# Side-chain replacements in a minibinder against a sigma-70 region 2 protein

The target was an RNA polymerase sigma-70 region 2 domain-containing protein, possibly just one domain of it, and the starting design was a helical minibinder of 88 residues. All structures and outcomes here were computed, and none was measured.

Target sequence: MSDTDLALLHGAQDTPSREPEPPPDFEHLYEQFRLPVYRVVRGIVLDATLAERLTQETFERAYGLRRRRTQESRQVWIYRIAVEVAVRHLHGHWWNRLRLGRLGSSGGRTPGPPGRSAAEDVLFSLSPRLRALVVLAFYARLSNGEIAGTLQLPESVVSVQLEFATEVMRAALTATDQRGGRERL

Starting design: SEELIELVYKASQAIEIEASTRFASKPGLDYEERAELFREMYEKIDRLLNFFKRRGPKGPKAERLIRYLERLRDIYRRLAEEYEAKAR

The two are predicted to dock like this:
């Protein structure tokens, strides 16, 4: 349990004018999804420190949008915000590099911390969009329909993209095993 | 040749980011707007695919990318046709 996280929810507490504490359902949402959101964001940005910051931003945005949450599941809703935050950050870096004439240089995602696992290396070979697909499908265990809602794409597109990402990852894992010979994940 | 695979893959990603952004903009595109979006995505993917088939390397990576782009193109065509019909 994080007293700082509770204080952030309660201390930022919507108390602009002595309103009640944040609704218990948002505090429960934060506790339920803090770690899953971090892991989804981590799978997209492949940088632990950046993932921590973007997870915090995700919940700050979610709190600001809490009264607009609709009939979709809490899971789809929070992951959509998480993916938007993560992909916008990476896309913003790419766009700024393009504007500054640094097209084709290392794409803002390049210098990850050393010691990235073999699984993370395989994810790095995917685009941020395809990493989001994979992480949502395999870690968060969303259905293709839920992923389509999260990424705001037609479900048929999601299905084809997930099959492609799986083929890319499988080929990369096979190549890693053959190069290493005896190395395992 | 690996560079061309990577370039075409990145181009396809840019097309998909554009598609997602436009599809998500505003609450719900109408049928004509959806038809236009999916027709544009079809045309962009088809052009990219034909370029890659003509200039790209051979081998399993290239074949995997070609199959992916062919399936994606066909989906966008079907979506465009569906919404073009609905907009009539």
């Amino acid at each position: 349990m994080s007293d700082t996280d509770l204080a952030l929810l309660h201390g930022a507490q919507d108390t602009p004018s002595r309103e009640p504490e944040p609704p218990p359902d948002f505090e429960h949402l934060y506790e339920q999804f803090r770690l899953p959101v971090y892991r989804v964001v981590r799978g997209i940005v492949l940088d632990a420190t950046l993932a921590e910051r973007l997870t915090q931003e995700t919940f700050e945005r979610a709190y600001g949008l809490r009264r607009r949450r609709t009939q979709e599941s809490r899971q789809v809703w929070i992951y959509r915000i998480a993916v938007e935050v993560a992909v916008r950050h990476l896309h913003g870096h790419w766009w700024n590099r393009l504007r500054l004439g640094r097209l084709g240089s290392s794409g803002g995602r390049t210098p990850g911390p050393p010691g990235r696992s073999a699984a993370e290396d395989v994810l790095f070979s995917l685009s941020p969009r395809l990493r989001a697909l994979v992480v949502l499908a395999f870690y968060a265990r969303l259905s293709n329909g839920e992923i389509a809602g999260t990424l705001q794409l037609p479900e048929s597109v999601v299905s084809v993209q997930l099959e492609f990402a799986t083929e890319v990852m499988r080929a990369a894992l096979t190549a890693t095993d053959q190069r290493g010979g005896r190395e395992r994940l | 040749s690996e560079e061309l695979i990577e370039l075409v893959y990145k181009a396809s990603q840019a097309i998909e980011i554009e598609a997602s952004t436009r599809f998500a903009s505003k609450p719900g595109l109408d049928y004509e707007e959806r038809a236009e979006l999916f027709r544009e995505m079809y045309e962009k993917i088809d052009r990219l695919l034909n370029f890659f088939k003509r200039r790209g390397p051979k081998g399993p990576k290239a074949e995997r990318l070609i199959r992916y782009l062919e399936r994606l193109r066909d989906i966008y065509r079907r979506l465009a046709e569906e919404y073009e019909a609905k907009a009539r």

The binder met the target mainly through helices 1 and 3. From helix 1, Tyr9 lay against the target's Ser127, Leu130 and Phe164, while Gln13, Glu16 and Ser20 hydrogen-bonded to the target's Ser127, Gln161 and Leu151 backbone, respectively.

Binder helix 3 ran along the target helix bearing Val157, Val160 and Phe164, with its Arg67 and Arg71 forming salt bridges to the target's Glu167 and Glu163. The binder's Phe23, Ala24, Phe38 and Leu79 gathered around the target loop from Gln152 to Pro154.

## Round 1: A19L/T21S

A19L/T21S, in binder helix 1, improved predicted binding, and the pair became part of the running best. Ala19 had made no steady contact, whereas Leu19 reached the target's Leu153, which the binder's Ser20 stopped packing against. Position 21 stayed off the target as either threonine or serine. Covering a hydrophobic loop residue with leucine is the likelier source of the gain, although neither replacement was tested alone.

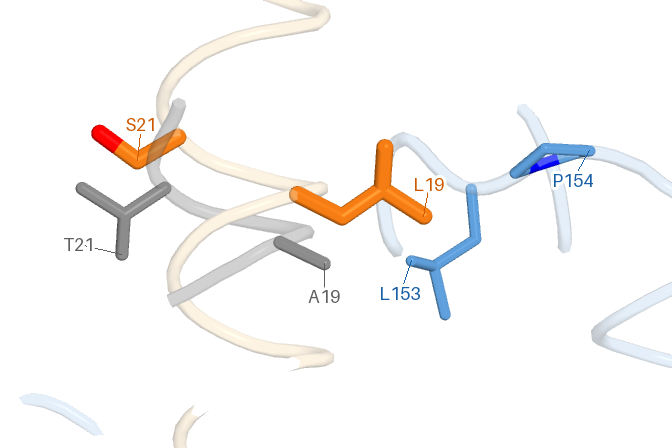
A19L/T21S near the target's Leu153 and Pro154, with old side chains in gray, new ones in orange and target residues in blue. Each close-up shows one of several predicted models, with close polar atoms joined by dashes; the text goes by what most predictions agree on, which may be fewer bonds.

## Round 2: Q13E

With Q13E in helix 1, the design was a better predicted binder and became the running best. Gln13 had both hydrogen-bonded to and rested on the target's Ser127. Glu13 kept the hydrogen bond and settled against the target's Arg129. The two side chains are nearly the same size, so a negative charge beside that arginine plausibly helped, though no salt bridge appeared between them.

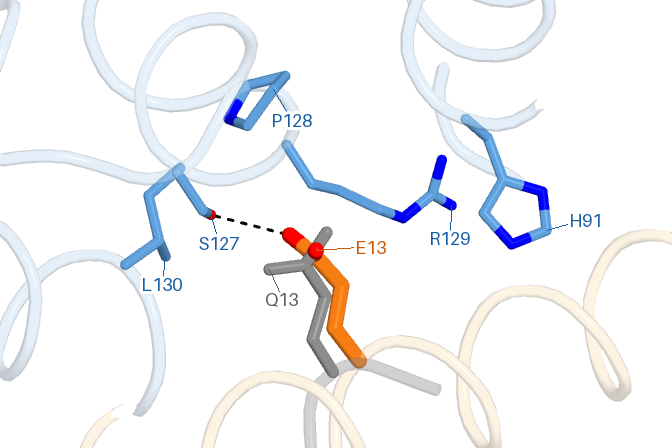
Q13E with the target's His91, Ser127, Arg129 and Leu130.

## Round 3: E6D

E6D left predicted binding essentially unchanged and was not kept. Glu6, early in helix 1, had only grazed the target's Arg109, and the shorter aspartate made no steady contact. That peripheral touch seemed to be worth little.

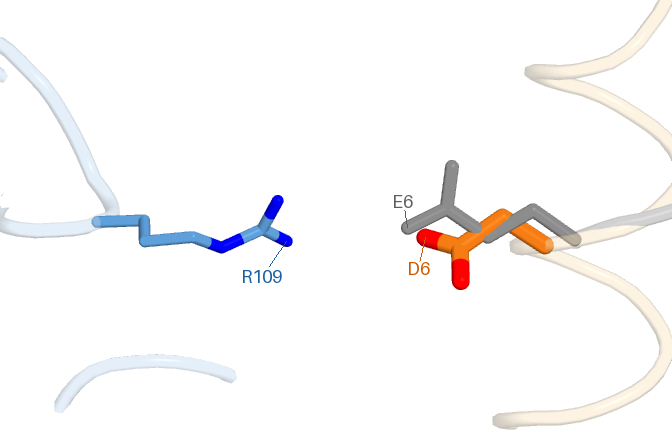
E6D and the target's Arg109.

## Round 4: A24K

A24K scored about level with the running best in predicted binding, so alanine stayed. Ala24 in helix 1 had brushed the target's Gln152. Lysine packed against that residue and formed a salt bridge with the target's Glu84. A salt bridge at the rim of an interface competes with water and restrains a flexible side chain, which may be why the extra contact brought no clear gain.

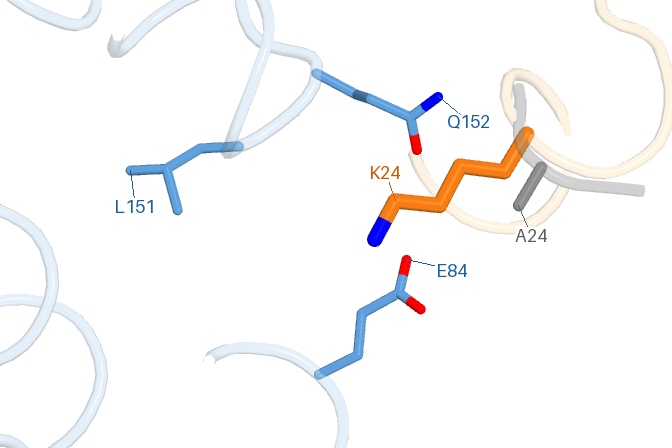
A24K with the target's Glu84, Leu151 and Gln152.

## Round 5: E2S

Predicted binding held steady with E2S, which was set aside. Neither glutamate nor serine at the start of helix 1 had a lasting contact with the target. Elsewhere, the binder's Glu6 and Lys61 picked up Leu185 and Glu183 at the target's C-terminal end, without evident benefit.

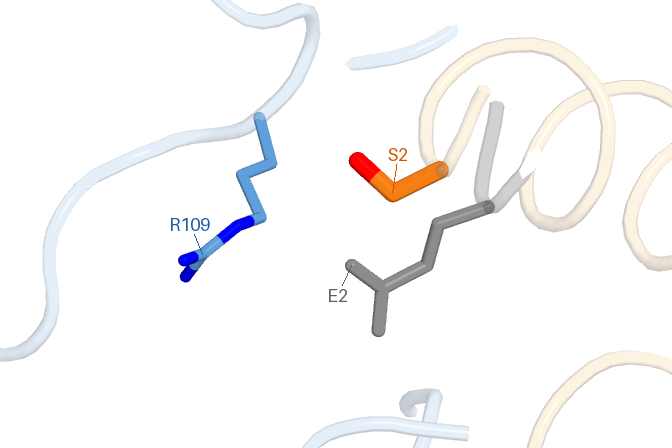
E2S shown with the target's Arg109.

## Round 6: L79R

L79R sharply reduced predicted binding and was dropped. Leu79 in helix 3 had packed against the target's Pro154, which arginine hardly reached. The binder shifted, and its Tyr76 came away from the target's Val157. The proline ring offers a nonpolar surface, and a long, charged side chain was probably a poor cover for it.

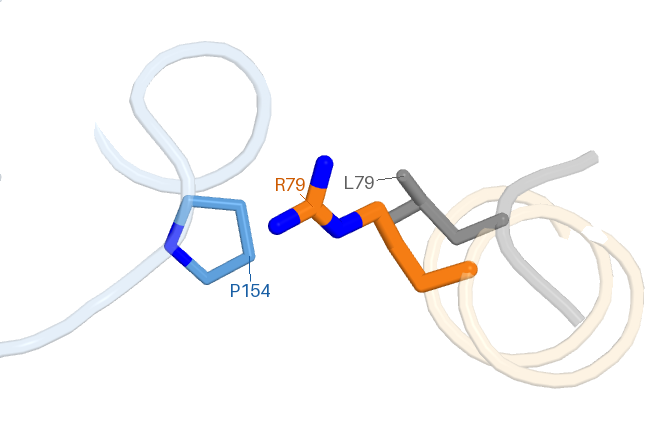
L79R beside the target's Pro154.

## Round 7: E13R

The E13R design was a poorer predicted binder than the running best, so Glu13 remained. Glutamate had engaged the target's Ser127 and Arg129, but arginine held no steady contact. The binder's Lys10, Ile17 and Leu72 also lost their packing on the target's Trp94, His91 and Val157, respectively. Repulsion from the target's Arg129 would be a reasonable explanation, and would fit round 2.

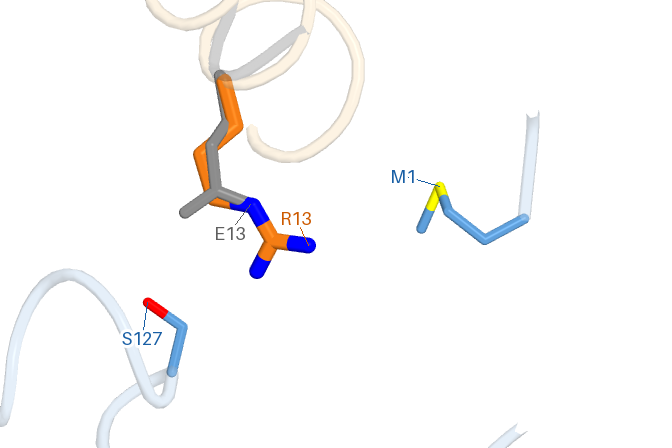
E13R with the target's Met1 and Ser127, the old binder laid onto the new pose.

## Round 8: R64Y/L65F

R64Y/L65F, in helix 3, scored far below the running best in predicted binding and was discarded. Tyr64 lay against the target's Phe164 and Glu167, as Arg64 had. Phe65 packed on the same phenylalanine, which Leu65 had only skimmed, and the binder's Glu13 gained a hydrogen bond to the target's Arg129 backbone.

These contacts did not explain the drop. Losing a positive charge near the target's Glu167 or crowding the helix with aromatic rings could have contributed, but the two replacements were not separated.

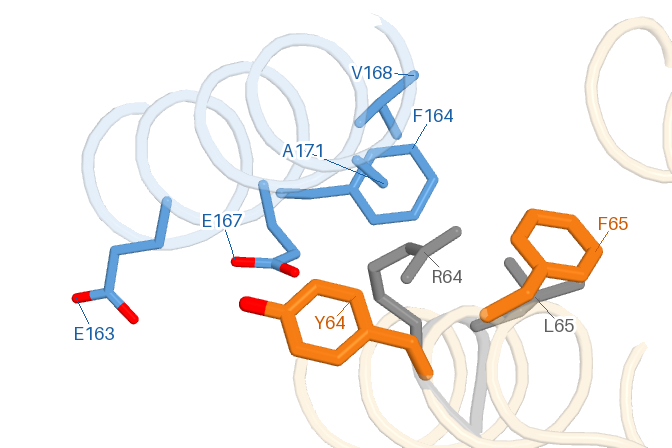
R64Y/L65F with the target's Glu163, Phe164, Glu167 and Ala171.

## Round 9: F23L

Predicted binding improved with F23L, and this design took over as the running best. Phe23 in helix 1 had by then been only lightly touching the target's Gln152, and leucine lightly touched both that residue and Pro154. The binder's Ser20 regained its packing on the target's Leu153, while its Lys10 and Ile17 left the target's Trp94 and His91. The smaller side chain may have let helix 1 sit more comfortably against the loop, since its own contacts were too faint to account for the gain.

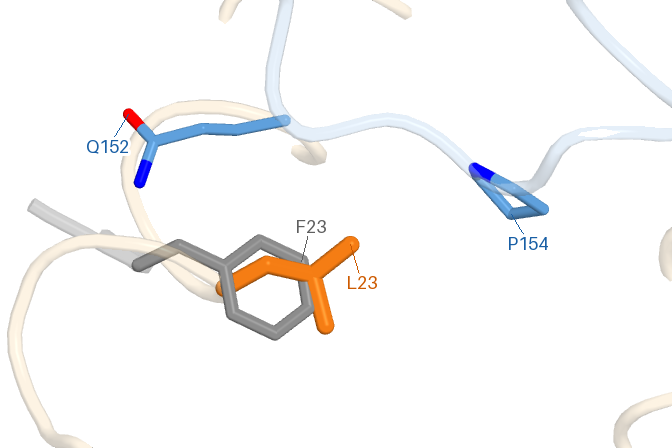
F23L next to the target's Gln152 and Pro154.

## Round 10: E13Q/A24Y

E13Q/A24Y made no clear difference to predicted binding and was not carried forward. Gln13 still lay on the target's Arg129 but lacked glutamate's hydrogen bond to Ser127. Tyr24 packed against the target's Gln152, which alanine had just brushed. The pose shifted, bringing the binder's Leu23 onto the target's Pro154 and taking its Leu19 and Ser20 off the target's Leu153.

Given round 2, glutamine might have been expected to cost something. Tyrosine may have compensated, but the paired change left that open.

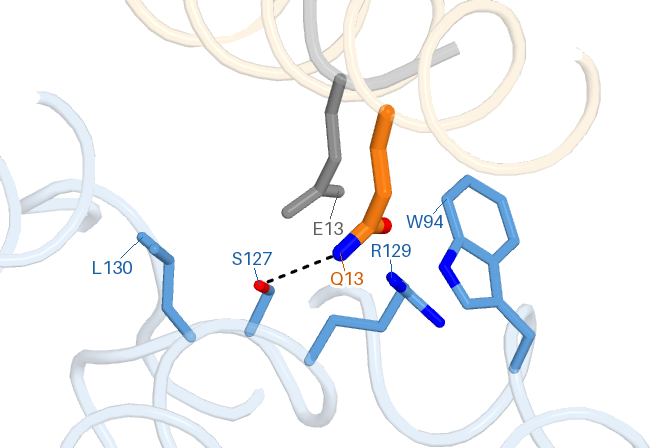
E13Q with the target's Trp94, Ser127, Arg129 and Leu130.

## Round 11: L72A

L72A produced a much poorer predicted binder and was rejected. Leu72 in helix 3 had made only light contact with the target's Val157 and Val160. With alanine, the binder adopted a different pose, in which position 72 grazed the target's Ser125. Leucine may have supported the surrounding interface residues or the binder's own core, a role that its direct contacts would understate.

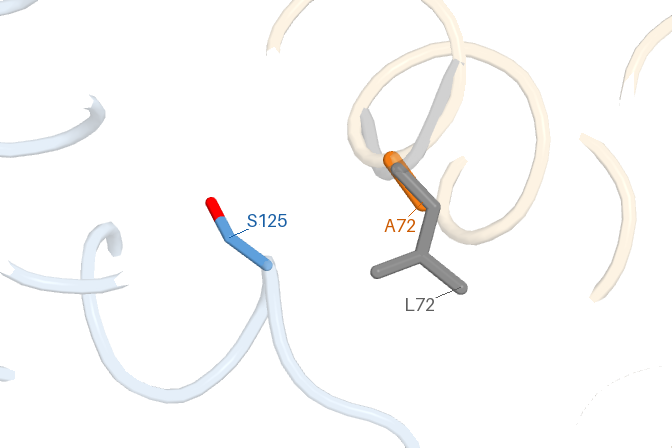
L72A and the target's Ser125, with the old binder superimposed on the new pose.

## Round 12: E13D

E13D reduced predicted binding, and glutamate was retained. Asp13 gave up the hydrogen bond to the target's Ser127, bonding to and packing on the target's His91 and Arg129 instead, the latter bond being to the backbone. The binder's Ile17 gained the target's Val87 and His91, and its Ser20 bonded to the target's Arg129.

However, the binder's Tyr9 lost its hydrogen bond to the target's Ser127, and its Glu16 lost both a salt bridge with the target's Arg129 and its packing on Leu153. Charge alone was evidently not enough: the shorter side chain seemed to draw helix 1 into a less favorable arrangement.

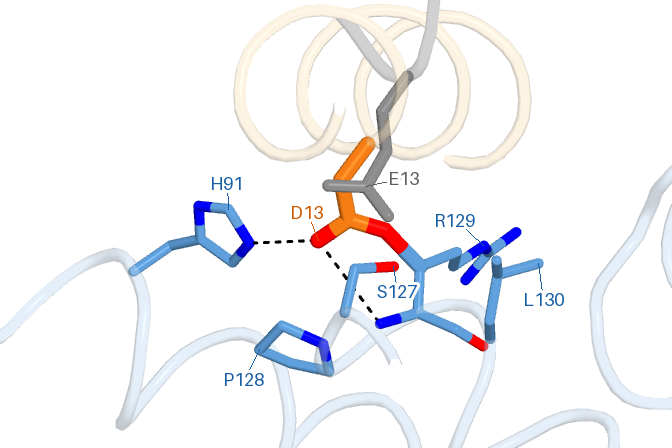
E13D among the target's His91, Ser127, Pro128, Arg129 and Leu130.

## Round 13: Y9W/L65A

Y9W/L65A scored on a par with the running best in predicted binding and was left behind. Trp9 in helix 1 kept tyrosine's packing on the target's Phe164, but not its contact with Leu130 or its hydrogen bond to Ser127. Ala65 in helix 3 lost leucine's faint touch on that phenylalanine, and the binder's Ser20 lost its bond to the target's Leu151 backbone.

New contacts may have offset these losses, as the binder's Lys10 reached the target's Trp94, and its Glu13 and Glu16 engaged the target's Arg129 further.

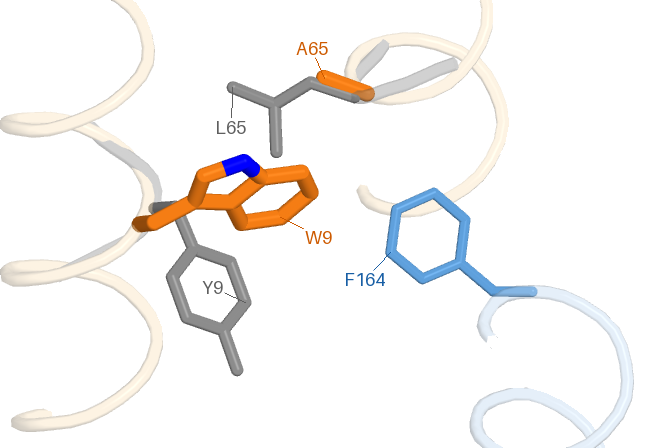
Y9W/L65A at the target's Phe164, with the old binder laid onto the new pose.

## Round 14: F38Y

With F38Y, predicted binding was about the same, so phenylalanine stayed. Either ring, projecting from helix 2, packed against the target's Pro154, suggesting that the aromatic face did the work and the hydroxyl was simply tolerated. Added packing of the binder's Lys10, Glu16 and Ser20 on the target's Trp94, Arg129 and Gln152, respectively, brought no clear gain.

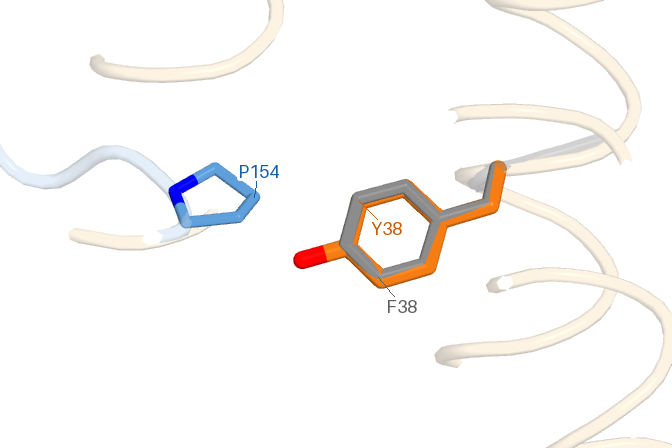
F38Y against the target's Pro154, with the old binder overlaid on the new pose.

## Round 15: R64K/Y68H

R64K/Y68H greatly reduced predicted binding and was not adopted. In helix 3, Arg64 had lain on the target's Phe164 and Glu167, while Tyr68 had covered the target's Val160, Gln161 and Phe164 and hydrogen-bonded to the glutamine. The binder moved to a different pose, with His68 on the target's Leu98 and Lys64 just reaching the target's Leu98 and Arg99. Histidine's smaller, more polar ring may have been unable to cover tyrosine's patch, but the lysine could equally have contributed.

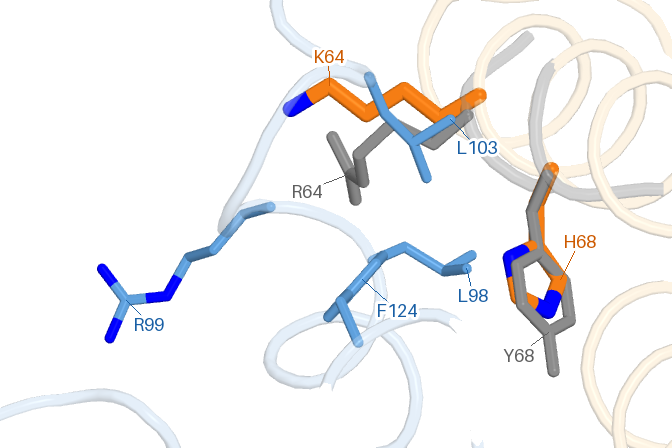
R64K/Y68H with the target's Leu98, Arg99, Leu103 and Phe124, the old binder laid onto the new pose.

## Round 16: E16Y

E16Y left predicted binding roughly where it was, and Glu16 was kept. From helix 1, glutamate had formed a salt bridge with the target's Arg129, hydrogen-bonded to Gln161 and rested on Leu153. Tyrosine lost those polar bonds and packed on the target's Leu153 and Gln161. The binder's Tyr68 also lost its bond to that glutamine, while its Leu23 and Ala24 closed onto the target's Pro154 and Gln152. Packing appeared to make up for the missing polar interactions.

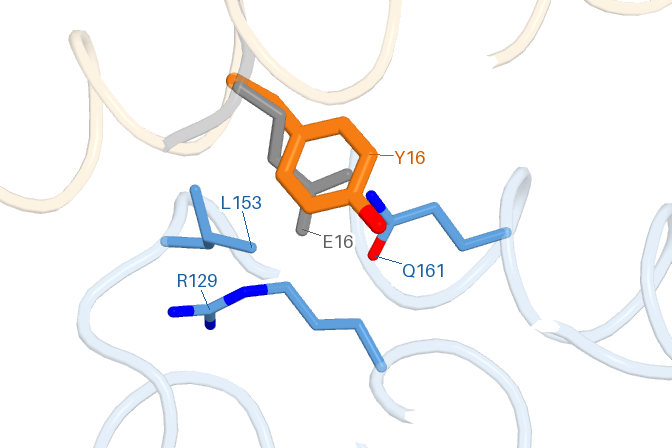
E16Y with the target's Arg129, Leu153 and Gln161.

## The best design and what the target wants

The best design overall came from round 9 and carried Q13E/A19L/T21S/F23L. It was a far better predicted binder than the start, and its interface was modelled with confidence.

Final design: SEELIELVYKASEAIEIELSSRLASKPGLDYEERAELFREMYEKIDRLLNFFKRRGPKGPKAERLIRYLERLRDIYRRLAEEYEAKAR

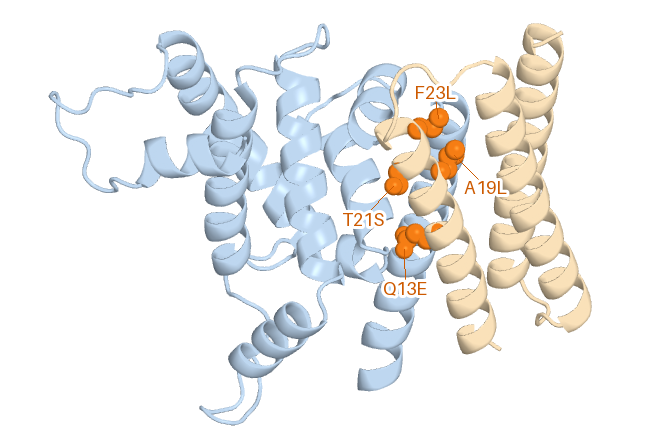
The final complex, with the target in pale blue, the binder in pale orange and side chains that differ from the start as orange spheres.

The predictions favored a hydrophobic surface on binder helix 3, with Tyr68, Ile75 and Tyr76 over the target's Val157, Val160 and Phe164, and Leu72 in support. Beside it, the binder's Arg64, Arg67 and Arg71 faced the target's acidic Glu163 and Glu167. Positions 67, 71, 75 and 76 were never varied, so their case rested on contacts alone.

Around the target's Leu153 and Pro154, the predictions favored nonpolar binder side chains: leucine at 23 and 79, probably leucine at 19, and an aromatic ring at 38. Near the target's Ser127 and Arg129, they favored glutamate at binder position 13, apparently for both charge and reach. The binder's Tyr9 and Glu16 also carried the interface, though designs with tryptophan at 9 or tyrosine at 16 fared about as well. The replacements tried at 2, 6 and 24 offered little.

The changes to avoid, by these predictions, were arginine or aspartate at 13, alanine at 72, arginine at 79, and the pairs R64Y/L65F and R64K/Y68H. Every large loss came from altering helix 3, while every gain came from adjusting helix 1.